# Shaping a helical minibinder against a MarR family regulator

An arginine projects from a helix of the target, its long, positively charged side chain next to the ring of a phenylalanine. The target is a DNA-binding transcriptional regulator of the MarR family from Pseudomonadota, and the binder was a 66-residue minibinder that met it with two helices. All structures and binding effects described here were predicted by computation, and none is an experimental finding.

Target sequence: MVMSMRRGDEYGMPQATEAGAELTGLILALFRTSNRTLAWGDRLVAPLGLTSARWQVLGAIALAEHPQPVAWLARDLGANRQNVQRIVNDLLAEGLVTLEPNPHHRRARLVVLTDKGRAAYETALARYTPRVNALAEALSLPQIETARQVLATLRELIEAEDDTGEGTGDGTGNSTGDGGNREGGG

Starting binder: SKVQRILVEVKKEARQFAAENIANIAELTRRTAEVGPNSDDGKEYQDRIGTLKFQLDFAYMALQLP

Predicted complex (target, then binder):
């Protein structure tokens, strides 16, 4: 059964350009690759009791110059704050992080990596590095560089459109996964 | 036309992606029931389901391109 059988008013609808159609295909590919990469990461770190999501948050904590509150981590990751808070709560329960007083803000506790958390992150990184290097051998460096540039430009264009299109409240919502509108760390 | 040939391929990819997301949603729904929806793992699975549903909506919109 065709769910989207056309009716309504095709008359006068704008036609996609070649570039617009290709960009639509790129966005589909981006979602599909993101899903596959998360699944790949899940398998990579499962022996450590981690998931891709938990590993990403551990990385943001480990790479921060100083311990940071959840709000900062969410901004760095380009992720929804409530989702990051849930993951931090998981990490706390597993003994991978602790919460410490923030001398600069009474209510925004600092997320601090424990020795166990650092060991888990470093082990995950040690498993990741040879695998990503092997994947990269099947690609070319210019292709990877061009893809990174295209994605960065697309993110900037989408951010600019949100700014002119009343996107003033989107810093707190569940907007993660919207085609890389925001990128934590670079 | 060139654009129509591109759109045929894009829509083919959109259908494949939709099928993948439907299957992944079903699998994560089963896992959520297994571990309990209020468990830490269950909440993470439900967050992933939400993302997959958003992506599914995008795929359906791509199928509507004239």
């Amino acid at each position: 059964m065709v769910m989207s059988m056309r009716r309504g008013d095709e008359y006068g609808m704008p036609q996609a350009t070649e570039a617009g159609a290709e960009l639509t295909g790129l966005i589909l590919a981006l979602f599909r690759t993101s899903n596959r990469t998360l699944a790949w990461g899940d398998r990579l770190v499962a022996p450590l009791g981690l998931t891709s999501a938990r590993w990403q948050v551990l990385g943001a904590i480990a790479l921060a110059e100083h311990p940071q509150p959840v709000a900062w981590l969410a901004r760095d990751l380009g992720a929804n704050r409530q989702n990051v808070q849930r993951i931090v709560n998981d990490l706390l329960a597993e003994g991978l992080v602790t919460l410490e007083p923030n001398p600069h803000h009474r209510r925004a506790r600092l997320v601090v990596l424990t020795d166990k958390g650092r060991a888990a992150y470093e082990t995950a990184l040690a498993r990741y590095t040879p695998r990503v290097n092997a994947l990269a051998e099947a690609l070319s460096l210019p292709q990877i560089e061009t893809a990174r540039q295209v994605l960065a430009t697309l993110r900037e264009l989408i951010e600019a459109e949100d700014d002119t299109g009343e996107g003033t409240g989107d810093g707190t919502g569940n907007s993660t996964g919207d085609g890389g509108n925001r990128e934590g760390g670079g | 036309s060139k654009v129509q040939r591109i759109l045929v391929e894009v829509k083919k990819e959109a259908r494949q992606f939709a099928a993948e997301n439907i299957a992944n949603i079903a699998e994560l729904t089963r896992r959520t029931a297994e571990v309990g929806p209020n468990s830490d793992d269950g909440k993470e699975y439900q967050d992933r389901i939400g993302t997959l549903k958003f992506q599914l909506d995008f795929a359906y919109m791509a199928l509507q391109l004239p």

In the starting model, binder helix 1 ran along the target helix from E18 to R36, which includes that arginine, R32, and its neighbor F31. Binder helix 2 shared the nonpolar surface around target L28 and F31 and extended to a polar patch that includes R54, R86 and D90. Each trial edited the current lead, the best design up to that point, and was compared with it.

## Along the target helix

In trial 1, with L to W at position 7 in place, predicted binding was about the same as for the starting design. Binder L7, on helix 1, had rested against target A21, and the larger indole also reached A16 and T24. Binder Q16 gained a hydrogen bond to target R32, while binder V3 and L65 lost touch with target T17 and T24, respectively. Gains and losses may have cancelled, and L7 stayed.

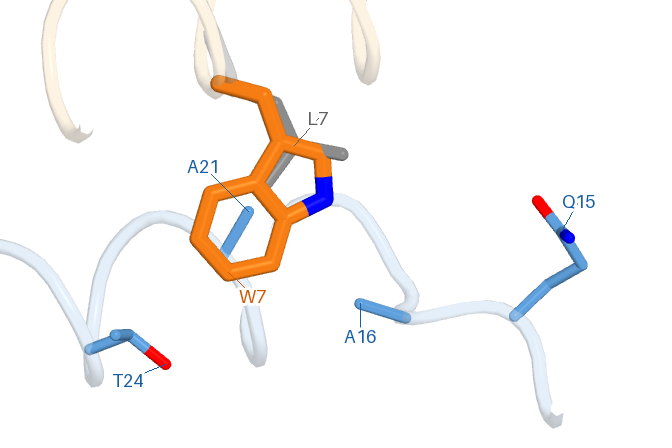
L to W at binder position 7, with the old side chain in gray, the new one in orange and target Q15, A16, A21 and T24 in blue. Only one of the repeated predictions is pictured each time, with dashes for its possible hydrogen bonds; only those that persist from model to model count as bonds in the text.

Trial 2 examined V to H at position 10, which diminished predicted binding. Binder V10, a turn farther along helix 1, had fitted against target T24 and G25. Glycine lets a neighboring helix come close, so the larger, more polar histidine may have lacked room, although it could not be placed reliably. V10 was retained.

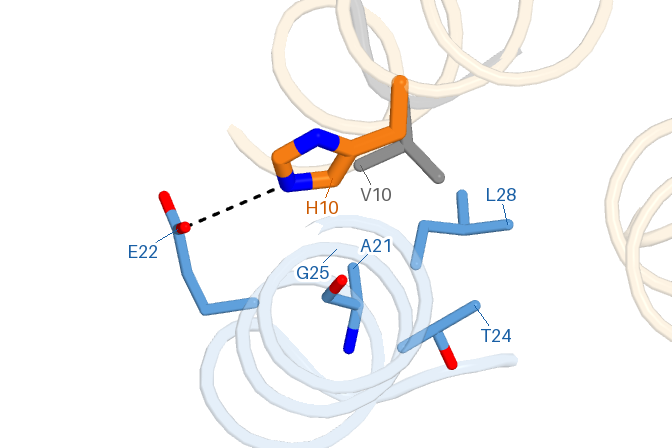
V to H at binder position 10, with target A21, E22, T24, G25 and L28.

Trial 3 combined N to R at position 21 with L to H at position 65, and the prediction was far worse than for the current lead. Binder N21, on helix 1, had hydrogen-bonded to target N35, while L65, in the C-terminal loop, lay against target T24. The edits replaced a compact amide with a long cation and a nonpolar side chain with a polar ring. Neither new residue had a dependable modelled position, and either could have caused the loss. Both edits were dropped.

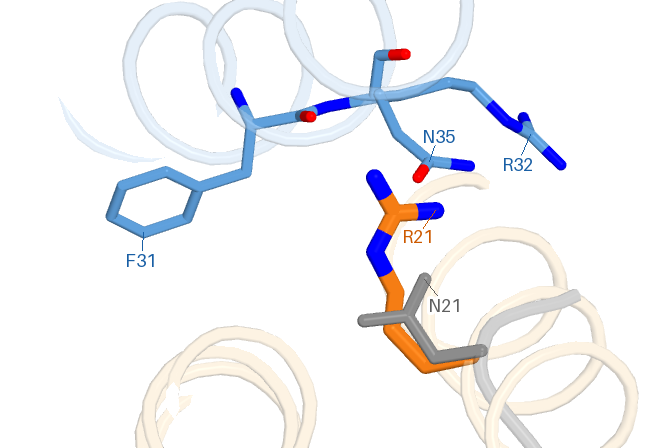
N to R at binder position 21, with target F31, R32 and N35.

In trial 4, under F to Y at position 17 and K to D at position 43, modelled binding was impaired. Binder F17, on helix 1, had nestled among target L28, F31 and R32, and K43, on helix 2, had lain alongside target R86. A tyrosine hydroxyl can be costly to bury, and aspartate, though opposite in charge to arginine, lacks lysine's reach. The variant's geometry was too uncertain to support either explanation, and the lead was unchanged.

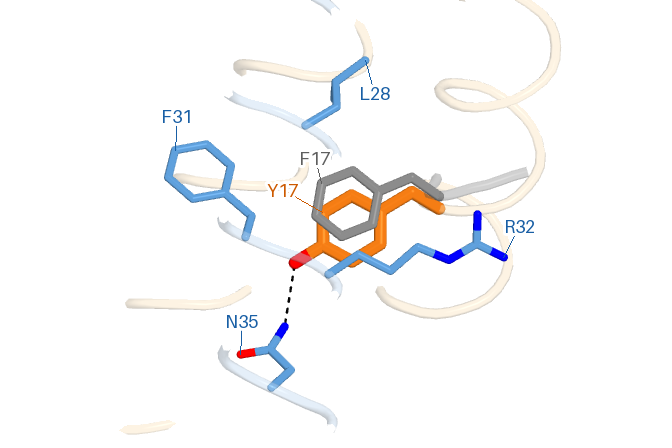
F to Y at binder position 17, with target L28, F31, R32 and N35.

In trial 5, F to L at position 17 was expected to improve binding greatly. Leucine kept the contacts with target F31 and R32 but gave up L28, while binder E13 settled against target L28, A29 and R32. Packing lapsed between binder E20 and target R32, and between binder L65 and target T24. A smaller side chain that was still nonpolar plausibly let helix 1 seat more comfortably. This variant became the current lead.

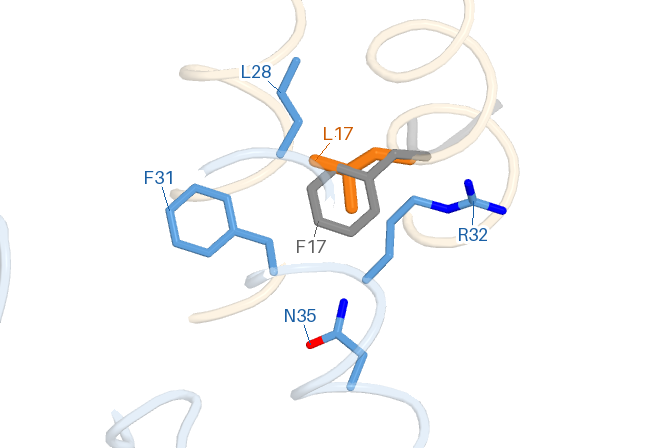
F to L at binder position 17, with target L28, F31, R32 and N35.

In trial 6, with L to K at position 17, predicted binding was far weaker than for the current lead. Binder L17 had offered target F31 and R32 an uncharged surface. No trustworthy placement emerged for lysine, but its positive charge would probably be poorly solvated beside the ring and repelled by the arginine. L17 remained.

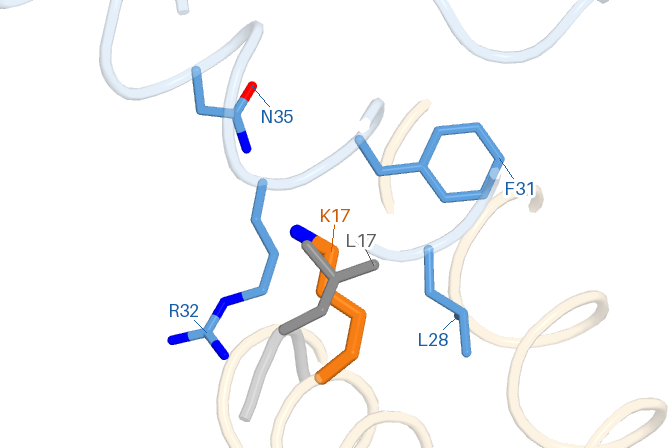
L to K at binder position 17, with target L28, F31, R32 and N35.

## The ends of the binder

Trial 7 tested P to L at position 66, and computed binding was diminished. Binder P66, the terminal residue, had only brushed target P14 and Q15, and leucine merely grazed A16. Elsewhere, binder L7 came away from target A21, and binder F58 from target T24. Proline's restricted backbone may have helped position the surrounding interface, and it was kept.

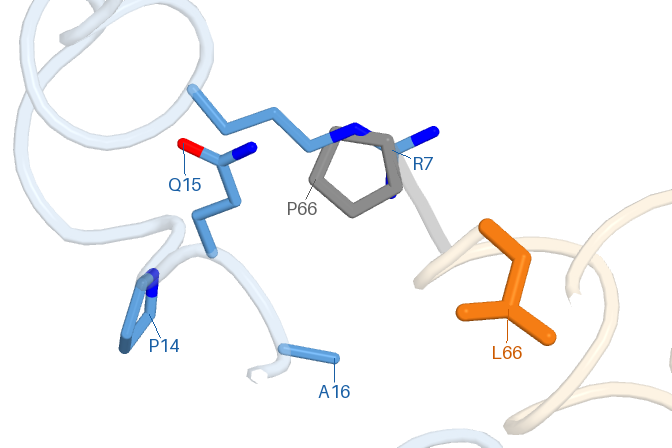
P to L at binder position 66, with target R7, P14, Q15 and A16.

Trial 8 compared K to H at position 2 with the current lead, and the predictions were roughly equivalent. Both side chains, at the start of helix 1, leaned on target E18. Since histidine is mostly neutral, a full positive charge seemed to add little here. The edit was not carried forward.

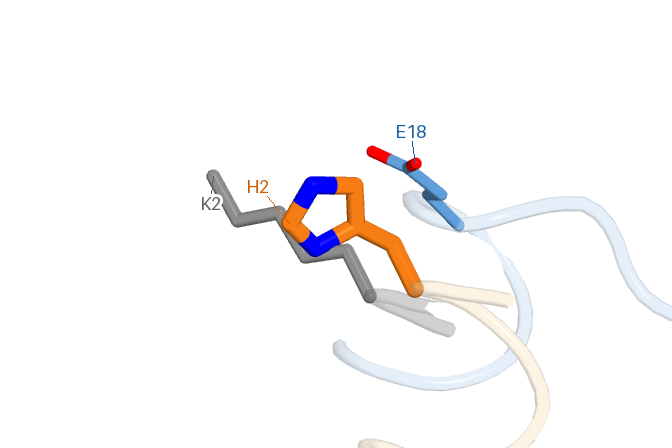
K to H at binder position 2, with target E18.

## Around target R32 and R36

In trial 9, predicted binding under E to A at position 20 was impaired. Binder E20, on helix 1, had formed salt bridges with target R32 and R36, whereas alanine made no lasting contact. Binder E13 also lost its packing against target A29. Removing a carboxylate from between arginines a helical turn apart was the likely cost, and E20 stayed.

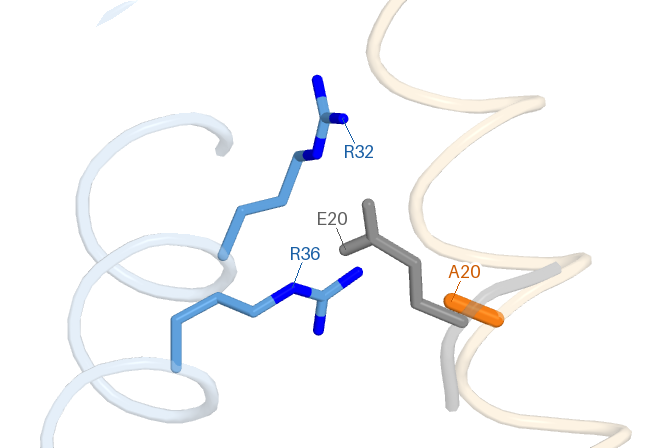
E to A at binder position 20, with target R32 and R36.

In trial 10, E to T at position 13 was expected to improve binding. Binder E13, on helix 1, had touched target L28, A29 and R32 and formed a salt bridge with R32. Threonine kept only L28, so the contacts alone did not explain the gain. Perhaps a short, neutral side chain with a methyl group was cheaper to bury beside leucine than a carboxylate. T13 joined L17 in the current lead.

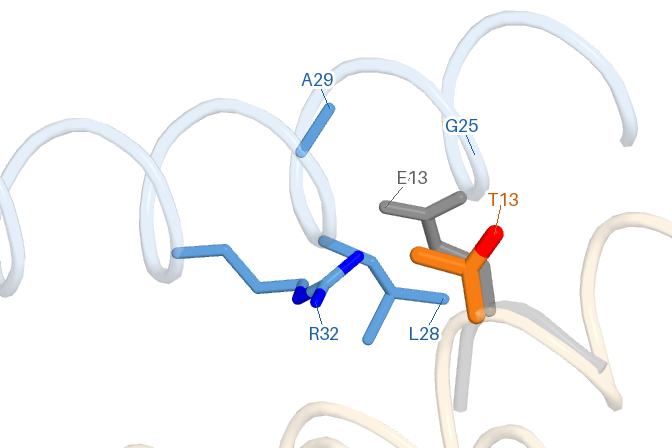
E to T at binder position 13, with target G25, L28, A29 and R32.

With E to Q at position 20 in trial 11, modelled binding was far weaker than for the current lead. Glutamine has nearly the shape of glutamate but no charge, and the salt bridges gave way to glancing contact with target R32, N35 and R36. This pointed to charge as the property that mattered, and the edit was discarded.

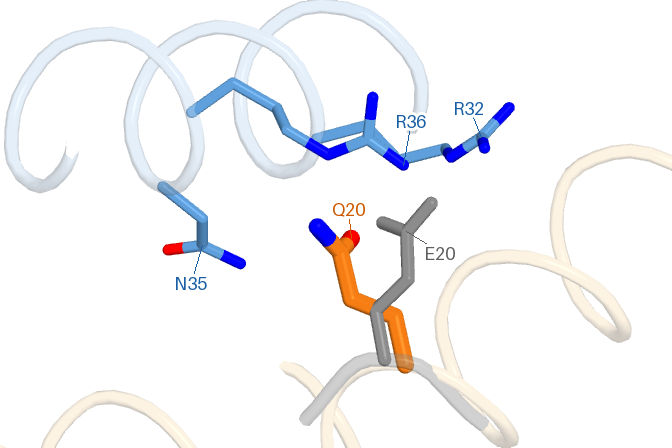
E to Q at binder position 20, with target R32, N35 and R36.

Trial 12 examined E to I at position 20, which sharply diminished predicted binding. Isoleucine lay against target R32 but could not pair with its charge or that of R36. Binder F54 gained contact with target F31, while binder Q16 lost its packing against R32. Nonpolar contact apparently could not replace the salt bridges, so the lead kept E20.

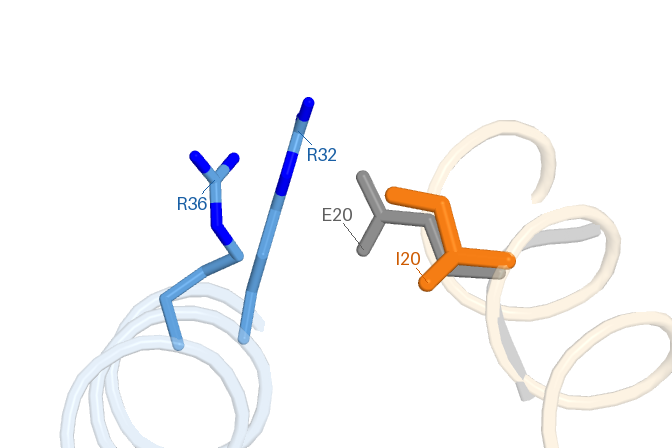
E to I at binder position 20, with target R32 and R36.

## The polar patch and its partners across both helices

Trial 13 paired Q to E at position 16 with D to A at position 47, and the prediction was worse than for the current lead. On helix 1, binder E16 stayed against target R32 and exchanged glutamine's hydrogen bond for a salt bridge. On helix 2, binder D47 had made a hydrogen bond to target N83 and a salt bridge to R86, residues that alanine scarcely reached. That loss may have outweighed the new ion pair, but the edits were not tested separately. Neither was kept.

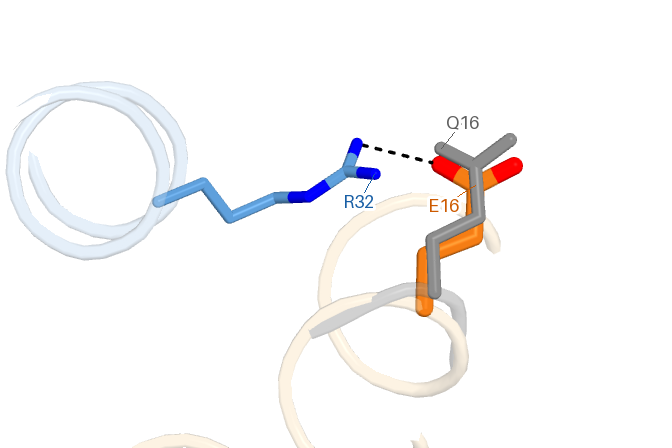
Q to E at binder position 16, with target R32.

Under I to L at position 6 and E to D at position 44, in trial 14, computed binding was impaired. Binder L6, on helix 1, retained isoleucine's contacts with target E18 and E22 but lost A21. Binder E44, on helix 2, had hydrogen-bonded to target T51 and formed a salt bridge with R54, whereas the shorter aspartate only skimmed R86. Binder D40 also lost its packing on target D90, and binder D41 its salt bridge to R54. Shape or reach may therefore have mattered even in these conservative edits, and both were dropped.

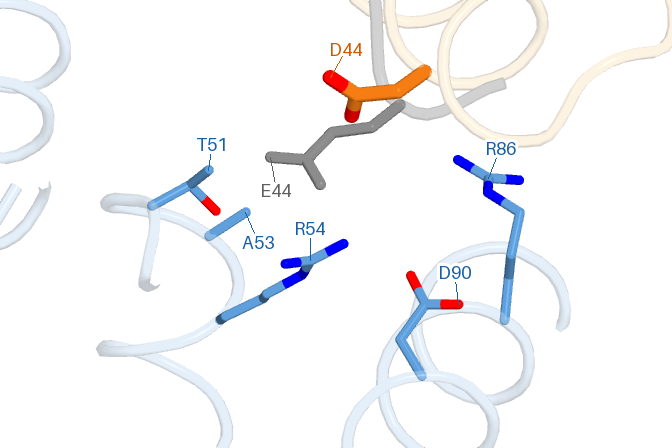
E to D at binder position 44, with target T51, R54, R86 and D90.

In trial 15, D to G at position 40 together with D to L at position 41 was expected to improve binding. On helix 2, binder D40 had sat close to the like charge of target D90, while D41 had formed a salt bridge with target R54. Both replacements made only faint contact, G40 with R54 and D90, and L41 with T51 and R54. Binder E44 shifted its packing from target T51 to R54, binder P66 gained a backbone hydrogen bond to target Q15, and binder F58 left target T24. Relief of repulsion was a plausible cause, though neither edit could be credited alone. Both entered the current lead.

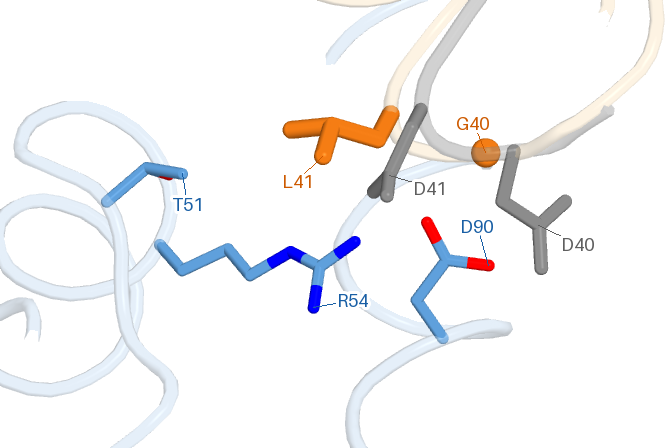
D to G at binder position 40 and D to L at position 41, with target T51, R54 and D90.

## Around target F31 and N35

With L to T at position 52 and Q to V at position 55, in trial 16, predicted binding was far weaker than for the current lead. On helix 2, binder L52 had hardly reached target N35, and threonine found no stable partner. Binder Q55 had rested on target F31 while hydrogen-bonding to N35, and valine preserved only the packing. Binder L17 and A62 gained contact with target L28, evidently without compensating. The lost hydrogen bond was the likelier cause, although the pairing left this open. Neither edit was adopted.

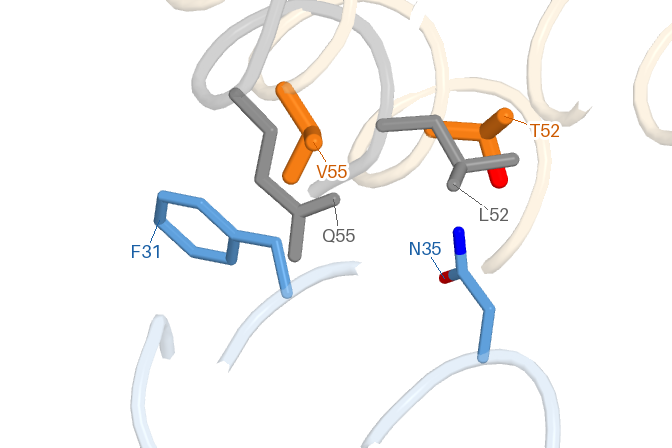
Q to V at binder position 55 and L to T at position 52, with target F31 and N35.

Trial 17 tested L to E at position 17, and modelled binding was diminished. Glutamate touched target L28 and R32 but lost leucine's contact with F31. Binder F54 and F58 gained contact with target F31 and T24, respectively, while binder Q16 lost its packing on R32 and binder P66 came away from target M13 and Q15. Even beside an arginine, this position appeared to prefer a nonpolar side chain, and L17 was kept.

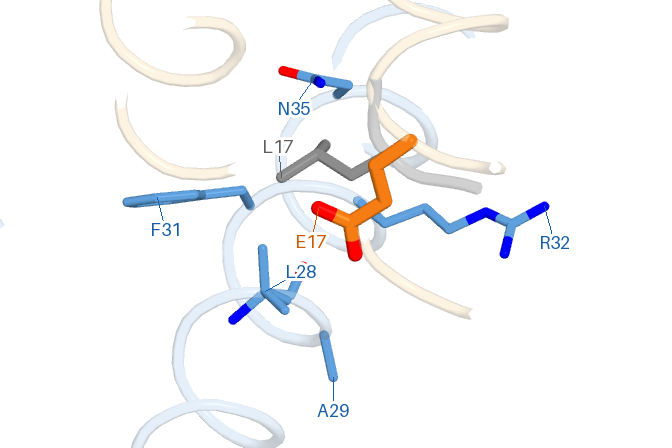
L to E at binder position 17, with target L28, A29, F31, R32 and N35.

## The whole interface

The best design came from trial 15 and carried E to T at position 13, F to L at position 17, D to G at position 40 and D to L at position 41. It was predicted to bind far better than the starting design, and its interface was modelled with confidence.

Final binder: SKVQRILVEVKKTARQLAAENIANIAELTRRTAEVGPNSGLGKEYQDRIGTLKFQLDFAYMALQLP

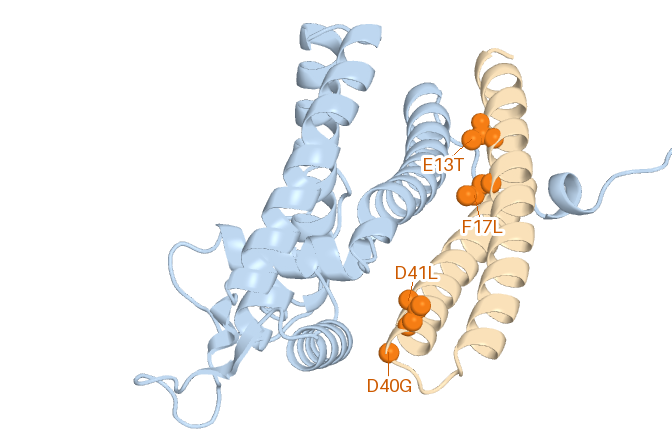
The final complex, with the target in pale blue, the binder in pale orange and side chains that differ from the start as orange spheres.

The predictions favored a compact, largely nonpolar face against the target helix. Binder I6, L7, V10, A14 and F58 supplied much of it, with threonine preferred to glutamate at position 13 beside target L28. Leucine was the best residue tried at position 17, against target F31 and R32. Positions 2 and 7 each tolerated the replacement tested.

Around that face, the models favored matched polar partners, most clearly a negative charge at binder position 20 for target R32 and R36. Paired edits gave less direct support for binder N21 and Q55 at target N35, binder E44 at target T51 and R54, and binder D47 at target N83. The predictions argued against histidine at position 10, either charge at 17, a neutral residue at 20, leucine in place of the terminal proline and, more tentatively, an acid at position 40 beside target D90.